The binder covers a patch of helices and adjoining loops on small ribosomal subunit protein uS11c from Cyanidium caldarium, where hydrophobic side chains lie among charged and polar ones.

Target: MLKQSKKSSKKLKKSVIDGLIIINSTFNNTIVTATDCYGKVIAWASGGTEGFKGAKKGTPFAAQSATEKLIKALLEQGTQRIHISVSGPGPGRETSIRSFQTSGLQIISIKDITSVPFNGCRPPKKRRI

Starting antibody Fv: VH: QVQLQESGPGLVKPSETLSLTCTVSGFSLTDYNVHWVRQAPGKGLEWLGVIYSDGTTYYNTPFTSRLTISVDTSKNQFSLKLSSVTAADTAVYYCARFGQGALDHWGQGTLVTVSS VL: EIVLTQSPDFQSVTPKEKVTITCRASQSVMFLLHWYQQKPDQSPKLLIKHAKDLVSGIPSRFSGSGSGTDFTLTINSLEAEDAATYYCQQTSGLPYTFGQGTKLEIK

Computed backbone of the complex, before any changes:
Amino acid sequence: MLKQSKKSSKKLKKSVIDGLIIINSTFNNTIVTATDCYGKVIAWASGGTEGFKGAKKGTPFAAQSATEKLIKALLEQGTQRIHISVSGPGPGRETSIRSFQTSGLQIISIKDITSVPFNGCRPPKKRRI
Amino acid sequence: QVQLQESGPGLVKPSETLSLTCTVSGFSLTDYNVHWVRQAPGKGLEWLGVIYSDGTTYYNTPFTSRLTISVDTSKNQFSLKLSSVTAADTAVYYCARFGQGALDHWGQGTLVTVSS
Amino acid sequence: EIVLTQSPDFQSVTPKEKVTITCRASQSVMFLLHWYQQKPDQSPKLLIKHAKDLVSGIPSRFSGSGSGTDFTLTINSLEAEDAATYYCQQTSGLPYTFGQGTKLEIK
């Protein structure tokens, strides 16, 4: 299926319609968090907030439910474009990414922020919620 | 009060460029985007494209080679240019505000007829 | 691209009846399906966003349901002013697309 062409600005600039998404996926839970371009939390959801318990919070179904709730909150607040950062090995991580890919939000980037061990270097410090 | 108003010539000759302006008021272009939609007489709605605040554009597939959408934020104006028009491009052209995930406010539309 | 197929294309209805219009997507759009009303010689008007959320100012006789690929617009007690063409639209993926429309007329 043919897709529309995309033009990017030569100067990247932050916009109030841009959001930063952090997907933290473990075997026991998936937590998705959205912030604005200034770092203020807009919304978050997790397997727990969607009513799943125990290890079920880490399942693809729980991740999908949490991600869809976050997508709706983002759309209602006027977010149109997102940058996704993904951390952790849990099975919900791919499901969350896929849900964002069909969300109507324009995905500017996806990156894995799980650090690769290096002479003691730590991953970038950002509170995971 | 949110308002969108399309304007432009009502008649365009085949092979020429259709050029329309959408003037908006009552909302900030940093918070909302404006989309273009058209409707051939007696037919359904066809989404044409959008421009985002960073200059990124998306055009519907049949129009990628002929369509240019731009914005002049100092005038609160969006522009649509469709080159090499034919009678199939005869339609009412709408601009509409995209807010909270949907097209929540529409202009009144302007009919453009392609005819010699 | 995501194809939306509405049913029926046309329906002649009596006031006070319940009307149901369906919209089927060629792939999942989650809840990103919206309904518009277009009266003759007017611009489209947003009725329902995100499958089921009634827009402010729209009468409560309108409701929406569904998710994924199958969606329904319901008018619980038709009024004469509801004679119009109704369109579904998805915003899950570019290009955004509309259904072909459903025209309601009063008997």

HC and LC mark the binder's heavy and light chains, each numbered sequentially; residues without a prefix belong to the target. All structures and outcomes here are computed, not measured in an assay.

## Variant 1

Problem: In the model, does HC S53T + HC A102V tighten or loosen the starting complex?

Solution: It tightens the modelled complex and becomes the baseline. HC Thr53 in CDR-H2 loses serine's hydrogen bond to Ser15, and HC position 102 in CDR-H3 has no steady contact before or after. The pose shifts and the HC Asp31 backbone bonds to Gln80, but the contacts do not clearly explain the gain.

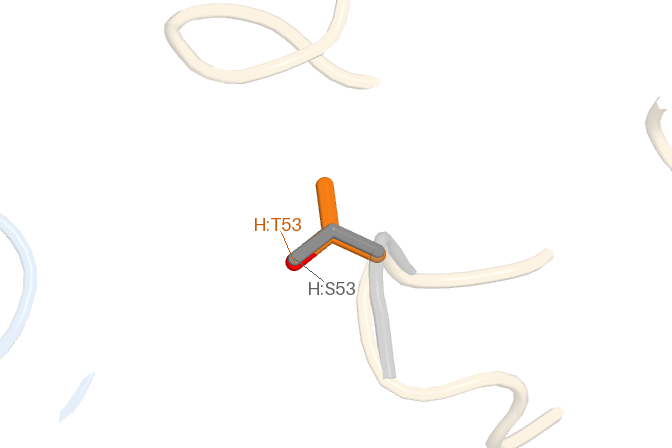
HC S53T, with the old binder laid onto the new pose, shows the old side chain in gray and the new in orange; target residues, blue in close-ups, are too distant to draw. Throughout, dashed lines are the polar contacts of just the one model drawn; the description keeps to bonds found in a majority of the models.

## Variant 2

Problem: How does HC T30Q + LC D53K affect recognition of the target?

Solution: Predicted recognition suffers. HC Gln30 in CDR-H1 rests against Lys14 as threonine does. In CDR-L2, LC Lys53 gives up aspartate's salt bridge to Lys72 and only grazes Glu76, so the charge reversal is the likelier cause.

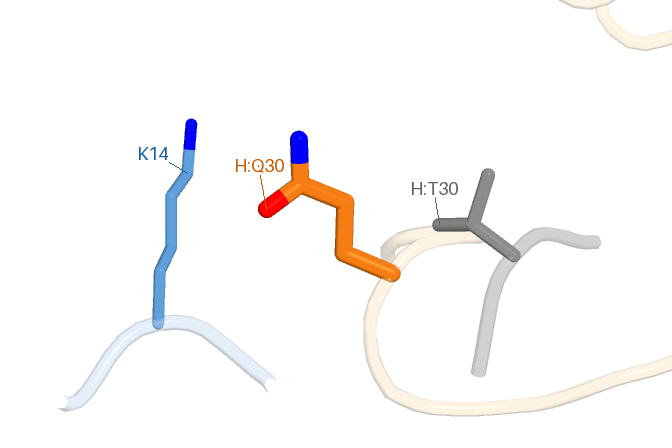
HC T30Q is shown with Lys14.

## Variant 3

Problem: Does HC T56D bind more tightly than the baseline?

Solution: No, predicted binding is essentially unchanged, and the baseline stays. This CDR-H2 position goes from no steady contact to brushing Gln106, apparently too little to matter.

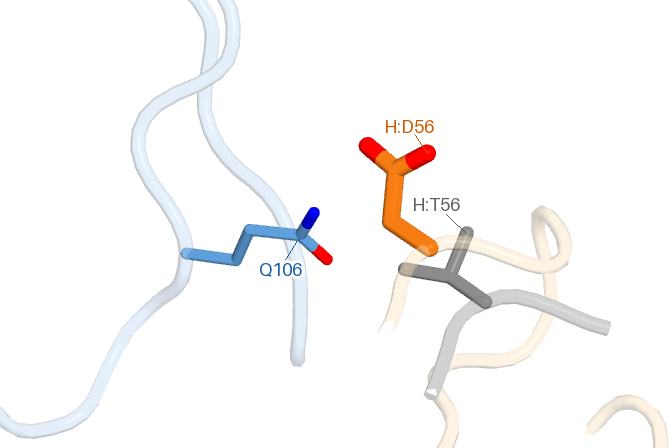
HC T56D is shown with Gln106.

## Variant 4

Problem: Is binding preserved, improved or reduced following LC M30L + LC S92L?

Solution: Predicted binding is greatly reduced. In the baseline, LC Met30 in CDR-L1 lies against Glu68, Ile71, Ser99 and Ser103, while LC Ser92 in CDR-L3 hydrogen-bonds to the backbone of Thr102 and Gly104. Leucine lacks both methionine's flexible reach and serine's hydroxyl. Either loss could matter, but the variant cannot be placed reliably on the target.

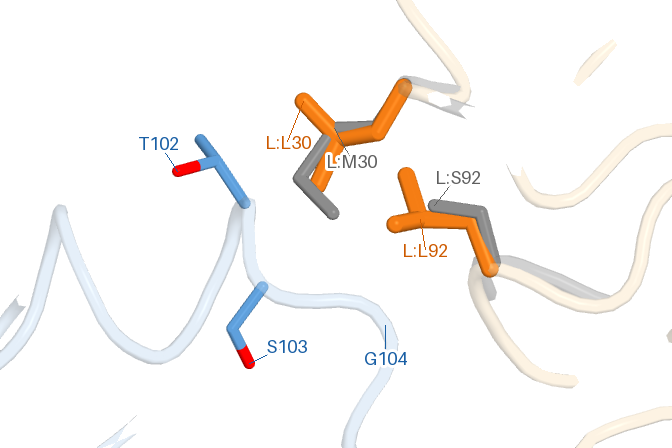
LC M30L + LC S92L is shown with Thr102, Ser103 and Gly104, the old binder overlaid on the new pose.

## Variant 5

Problem: Does LC S92T tighten or loosen the complex?

Solution: It loosens the modelled complex. LC Thr92 bonds backbone to backbone with Ser103 and Gly104 but loses serine's bond to Thr102, and LC Met30 leaves Ile71. The added methyl group may keep the hydroxyl from aligning.

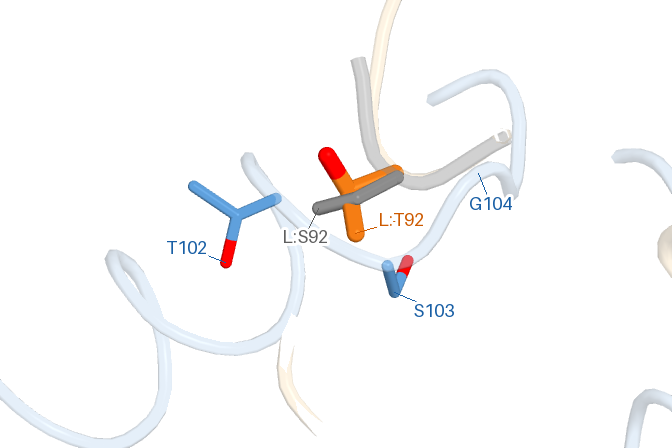
LC S92T is shown with Thr102, Ser103 and Gly104, the old binder overlaid on the new pose.

## Variant 6

Problem: What does HC D31Q + LC D53E do to recognition?

Solution: Predicted recognition looks essentially the same, and neither replacement is kept. HC Gln31 in CDR-H1 trades a backbone hydrogen bond to Gln80 for glancing contacts with Val16, Ile17, Gly78 and Gln80. LC Glu53 behaves like aspartate, pairing with Lys72 while sitting near the like-charged Glu76.

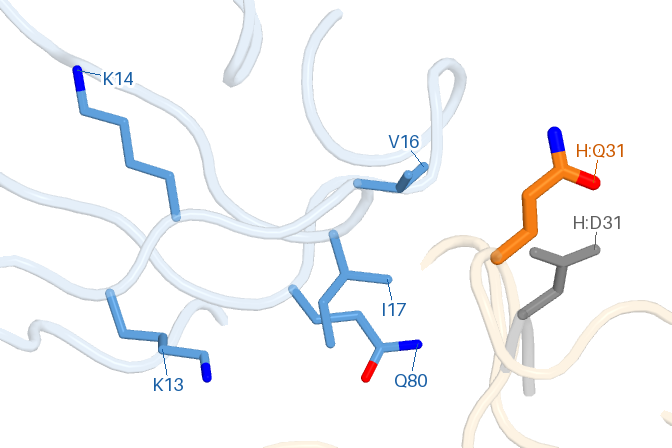
HC D31Q is shown with Lys13, Lys14, Val16, Ile17 and Gln80.

## Variant 7

Problem: Does HC T30W + LC L32S bind more tightly than the baseline?

Solution: No; predicted binding is weaker. Bulky HC Trp30 contacts Met1 instead of Lys14. LC Ser32 in CDR-L1 swaps leucine's packing against Ser103 for a hydrogen bond to its backbone. Either replacement could be responsible.

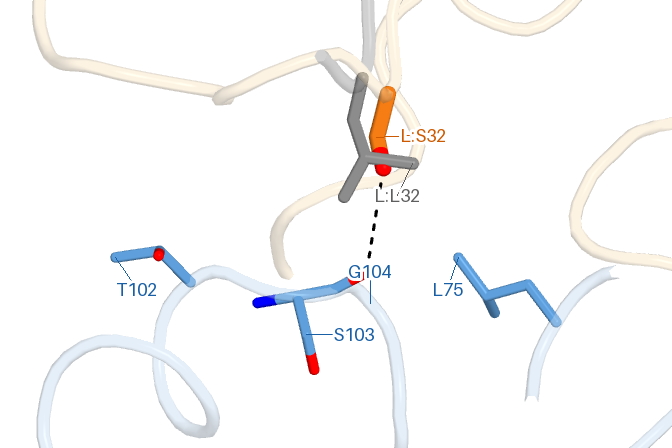
LC L32S is shown with Leu75, Thr102, Ser103 and Gly104.

## Variant 8

Problem: Is binding preserved, improved or reduced following HC T30S + HC Q100S?

Solution: Predicted binding is preserved, and the baseline stays. HC Ser30 leaves Lys14 to bond with the Lys11 backbone. In CDR-H3, HC Gln100 touches Leu75 and bonds to the Glu76 backbone; the shorter serine loses Leu75 but still hydrogen-bonds to Glu76. These exchanges may cancel out.

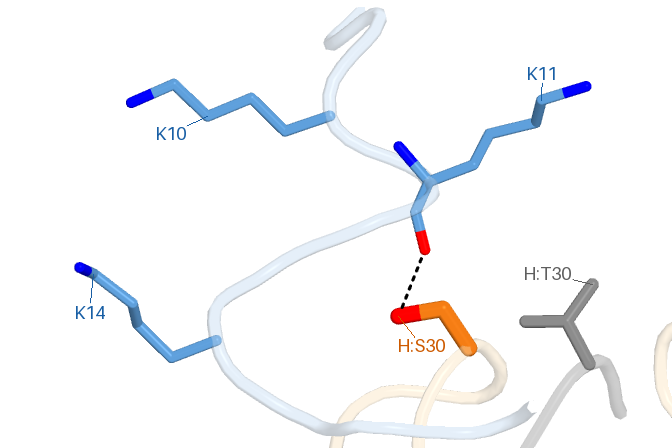
HC T30S is shown with Lys10, Lys11 and Lys14.

## Variant 9

Problem: Does LC L32N tighten or loosen the complex?

Solution: It tightens the modelled complex and becomes the baseline. Where leucine simply rests against Ser103, LC Asn32 hydrogen-bonds to the backbone of Thr102 and Ser103. Its amide seems to span this stretch better than the serine of variant 7. The pose shifts, bringing HC Tyr52 against Arg81, HC Tyr58 against Gln106 and HC Phe98 against Gln80.

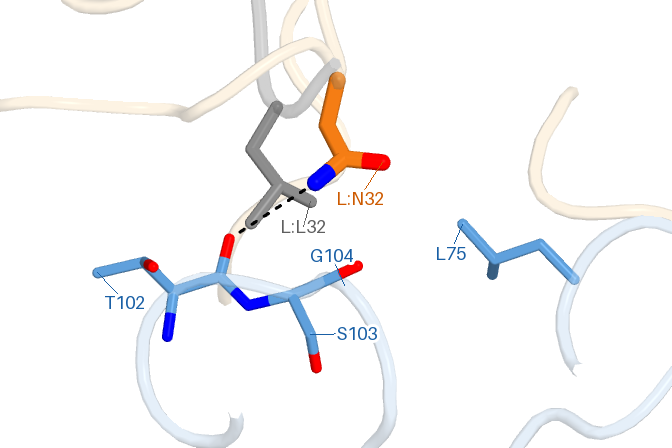
LC L32N is shown with Leu75, Thr102, Ser103 and Gly104.

## Variant 10

Problem: How does HC T56D + HC Q100K affect recognition?

Solution: Predicted recognition suffers. Faint contacts become salt bridges, HC Asp56 with Arg81 and HC Lys100 with Glu76. However, HC Tyr58 leaves Gln106 and LC Met30 leaves Ser103. The new charge pairs may not repay the lost packing and the cost of shedding water.

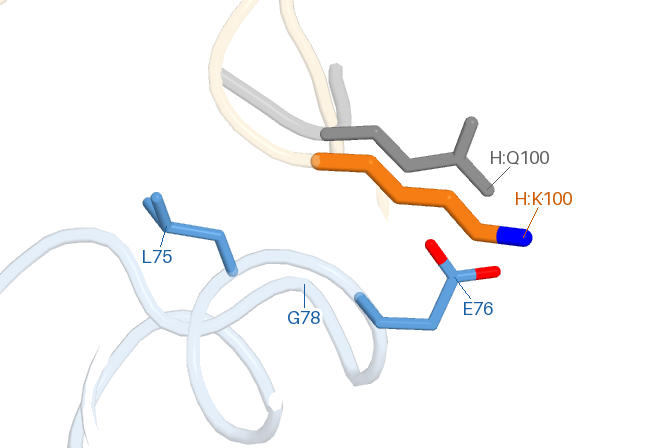
HC Q100K is shown with Leu75, Glu76 and Gly78.

## Variant 11

Problem: Does HC Q100K + LC L94N bind more tightly than the baseline?

Solution: Yes, predicted binding is slightly tighter, and both replacements join the baseline. HC Lys100 settles against Glu76, which glutamine only skims, plausibly helped by the opposite charges. LC Asn94 in CDR-L3 drops leucine's contact with Leu2 and grazes Gln106. This pairing cannot separate their contributions.

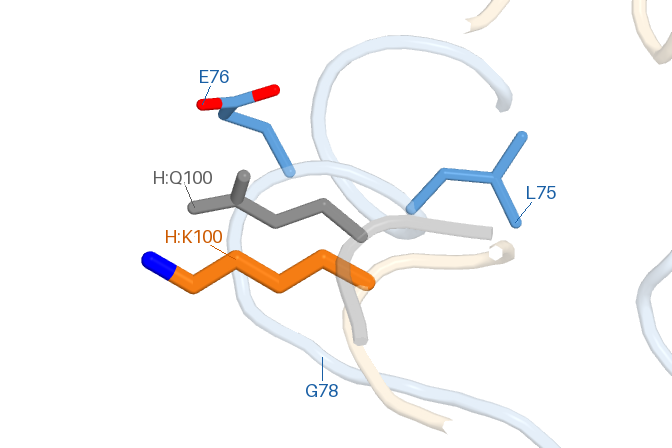
HC Q100K is shown with Leu75, Glu76 and Gly78.

## Variant 12

Problem: Is binding preserved, improved or reduced following LC N32L?

Solution: Predicted binding is reduced. Leucine touches Ser103 but cannot make asparagine's hydrogen bonds. The pose shifts, HC Tyr52 leaves Ile17 and Arg81, and HC Asp54 loses its salt bridge to Arg81. This suggests that LC Asn32 also helps position the heavy chain.

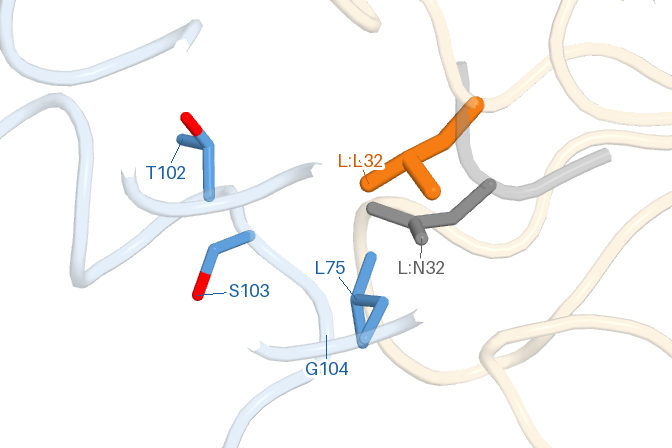
LC N32L is shown with Leu75, Thr102, Ser103 and Gly104.

## Variant 13

Problem: Does HC K100Q tighten or loosen the complex?

Solution: It slightly loosens the modelled complex. Glutamine keeps the Glu76 contact and adds a hydrogen bond to its backbone, while LC Met30 loses Ser103. This isolates a small advantage for lysine, possibly from its charge.

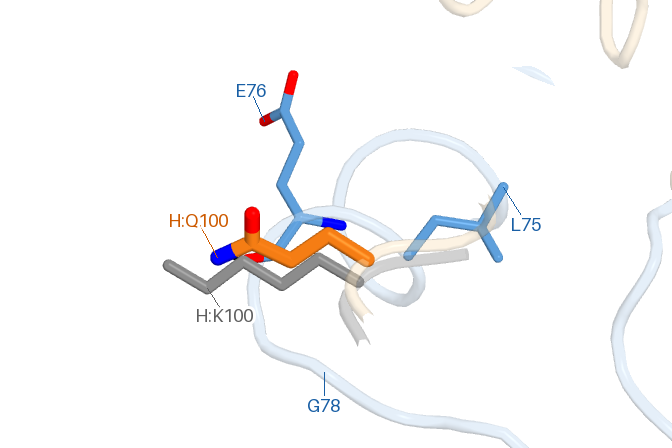
HC K100Q is shown with Leu75, Glu76 and Gly78.

## Variant 14

Problem: What does HC T56D + LC N32L do to recognition?

Solution: Predicted recognition suffers. HC Asp56 loses threonine's faint contact with Arg81, and LC Leu32 again trades hydrogen bonds for packing against Ser103. The pose shifts, breaking the bond from HC Asn33 to Gln80. Given variant 12, the leucine alone could account for the decline.

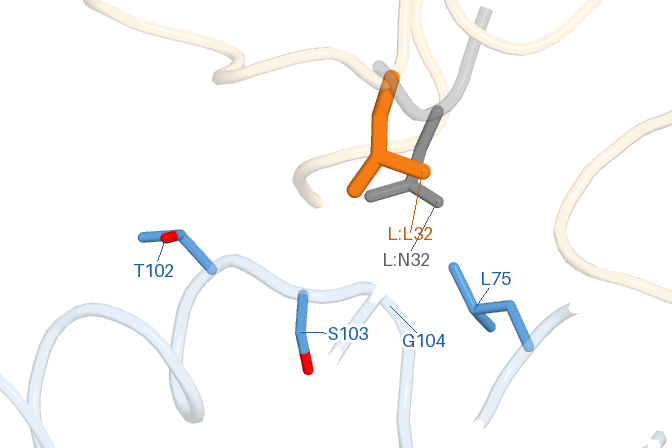
LC N32L is shown with Leu75, Thr102, Ser103 and Gly104.

## Variant 15

Problem: Does HC Y52Q + LC M30F bind more tightly than the baseline?

Solution: No; predicted binding is far weaker. HC Gln52 removes the CDR-H2 ring that lies against Ile17 and Arg81, and LC Phe30 puts a rigid ring where methionine fits among Glu68, Ile71, Ser99 and Ser103. No trustworthy pose emerges, so the cause remains uncertain.

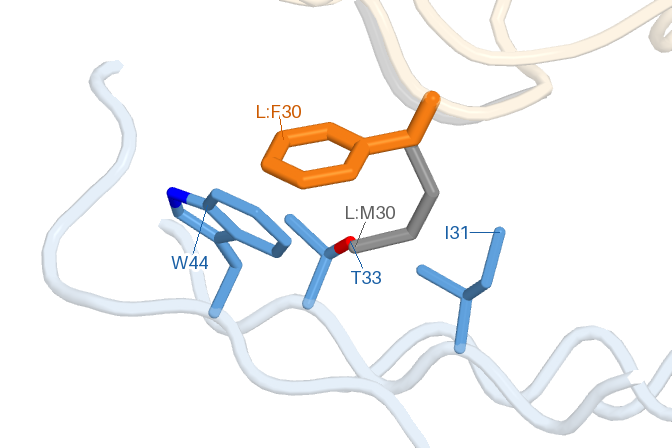
LC M30F is shown with Ile31, Thr33 and Trp44, the old binder overlaid on the new pose.

## The final design

Variant 11 is the best overall, carrying HC S53T + HC A102V + HC Q100K + LC L32N + LC L94N. It is predicted to bind far better than the start, with moderate confidence in its interface.

Final sequence: VH: QVQLQESGPGLVKPSETLSLTCTVSGFSLTDYNVHWVRQAPGKGLEWLGVIYTDGTTYYNTPFTSRLTISVDTSKNQFSLKLSSVTAADTAVYYCARFGKGVLDHWGQGTLVTVSS VL: EIVLTQSPDFQSVTPKEKVTITCRASQSVMFNLHWYQQKPDQSPKLLIKHAKDLVSGIPSRFSGSGSGTDFTLTINSLEAEDAATYYCQQTSGNPYTFGQGTKLEIK

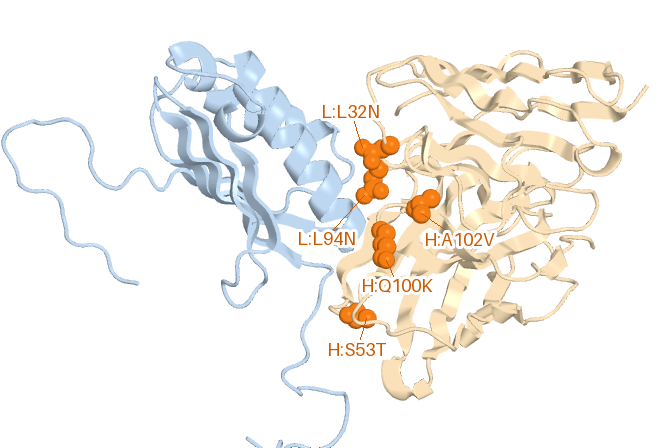
The final complex shows the target in pale blue, the binder in pale orange and side chains differing from the start as orange spheres.

The predictions favor compact polar side chains facing the target backbone from Thr102 to Gly104: LC Asn32 over leucine, and LC Ser92 over threonine. On the neighbouring helical surface, they favor keeping flexible, hydrophobic LC Met30, although it is only replaced in pairs. LC Phe31, never varied, covers Ile71, Lys72 and Leu75.

In the favored heavy chain, aromatic HC Tyr52, HC Tyr58 and HC Phe98 lie against the target's loops, HC Asn33 bonds to Gln80, and acidic HC Asp54 pairs with Arg81. HC Lys100 is mildly preferred beside Glu76.

The models argue against replacing LC Met30 together with LC Ser92 or HC Tyr52, and more tentatively against a positive charge at LC position 53. An added salt bridge is no guarantee of better predicted binding when packing is lost elsewhere.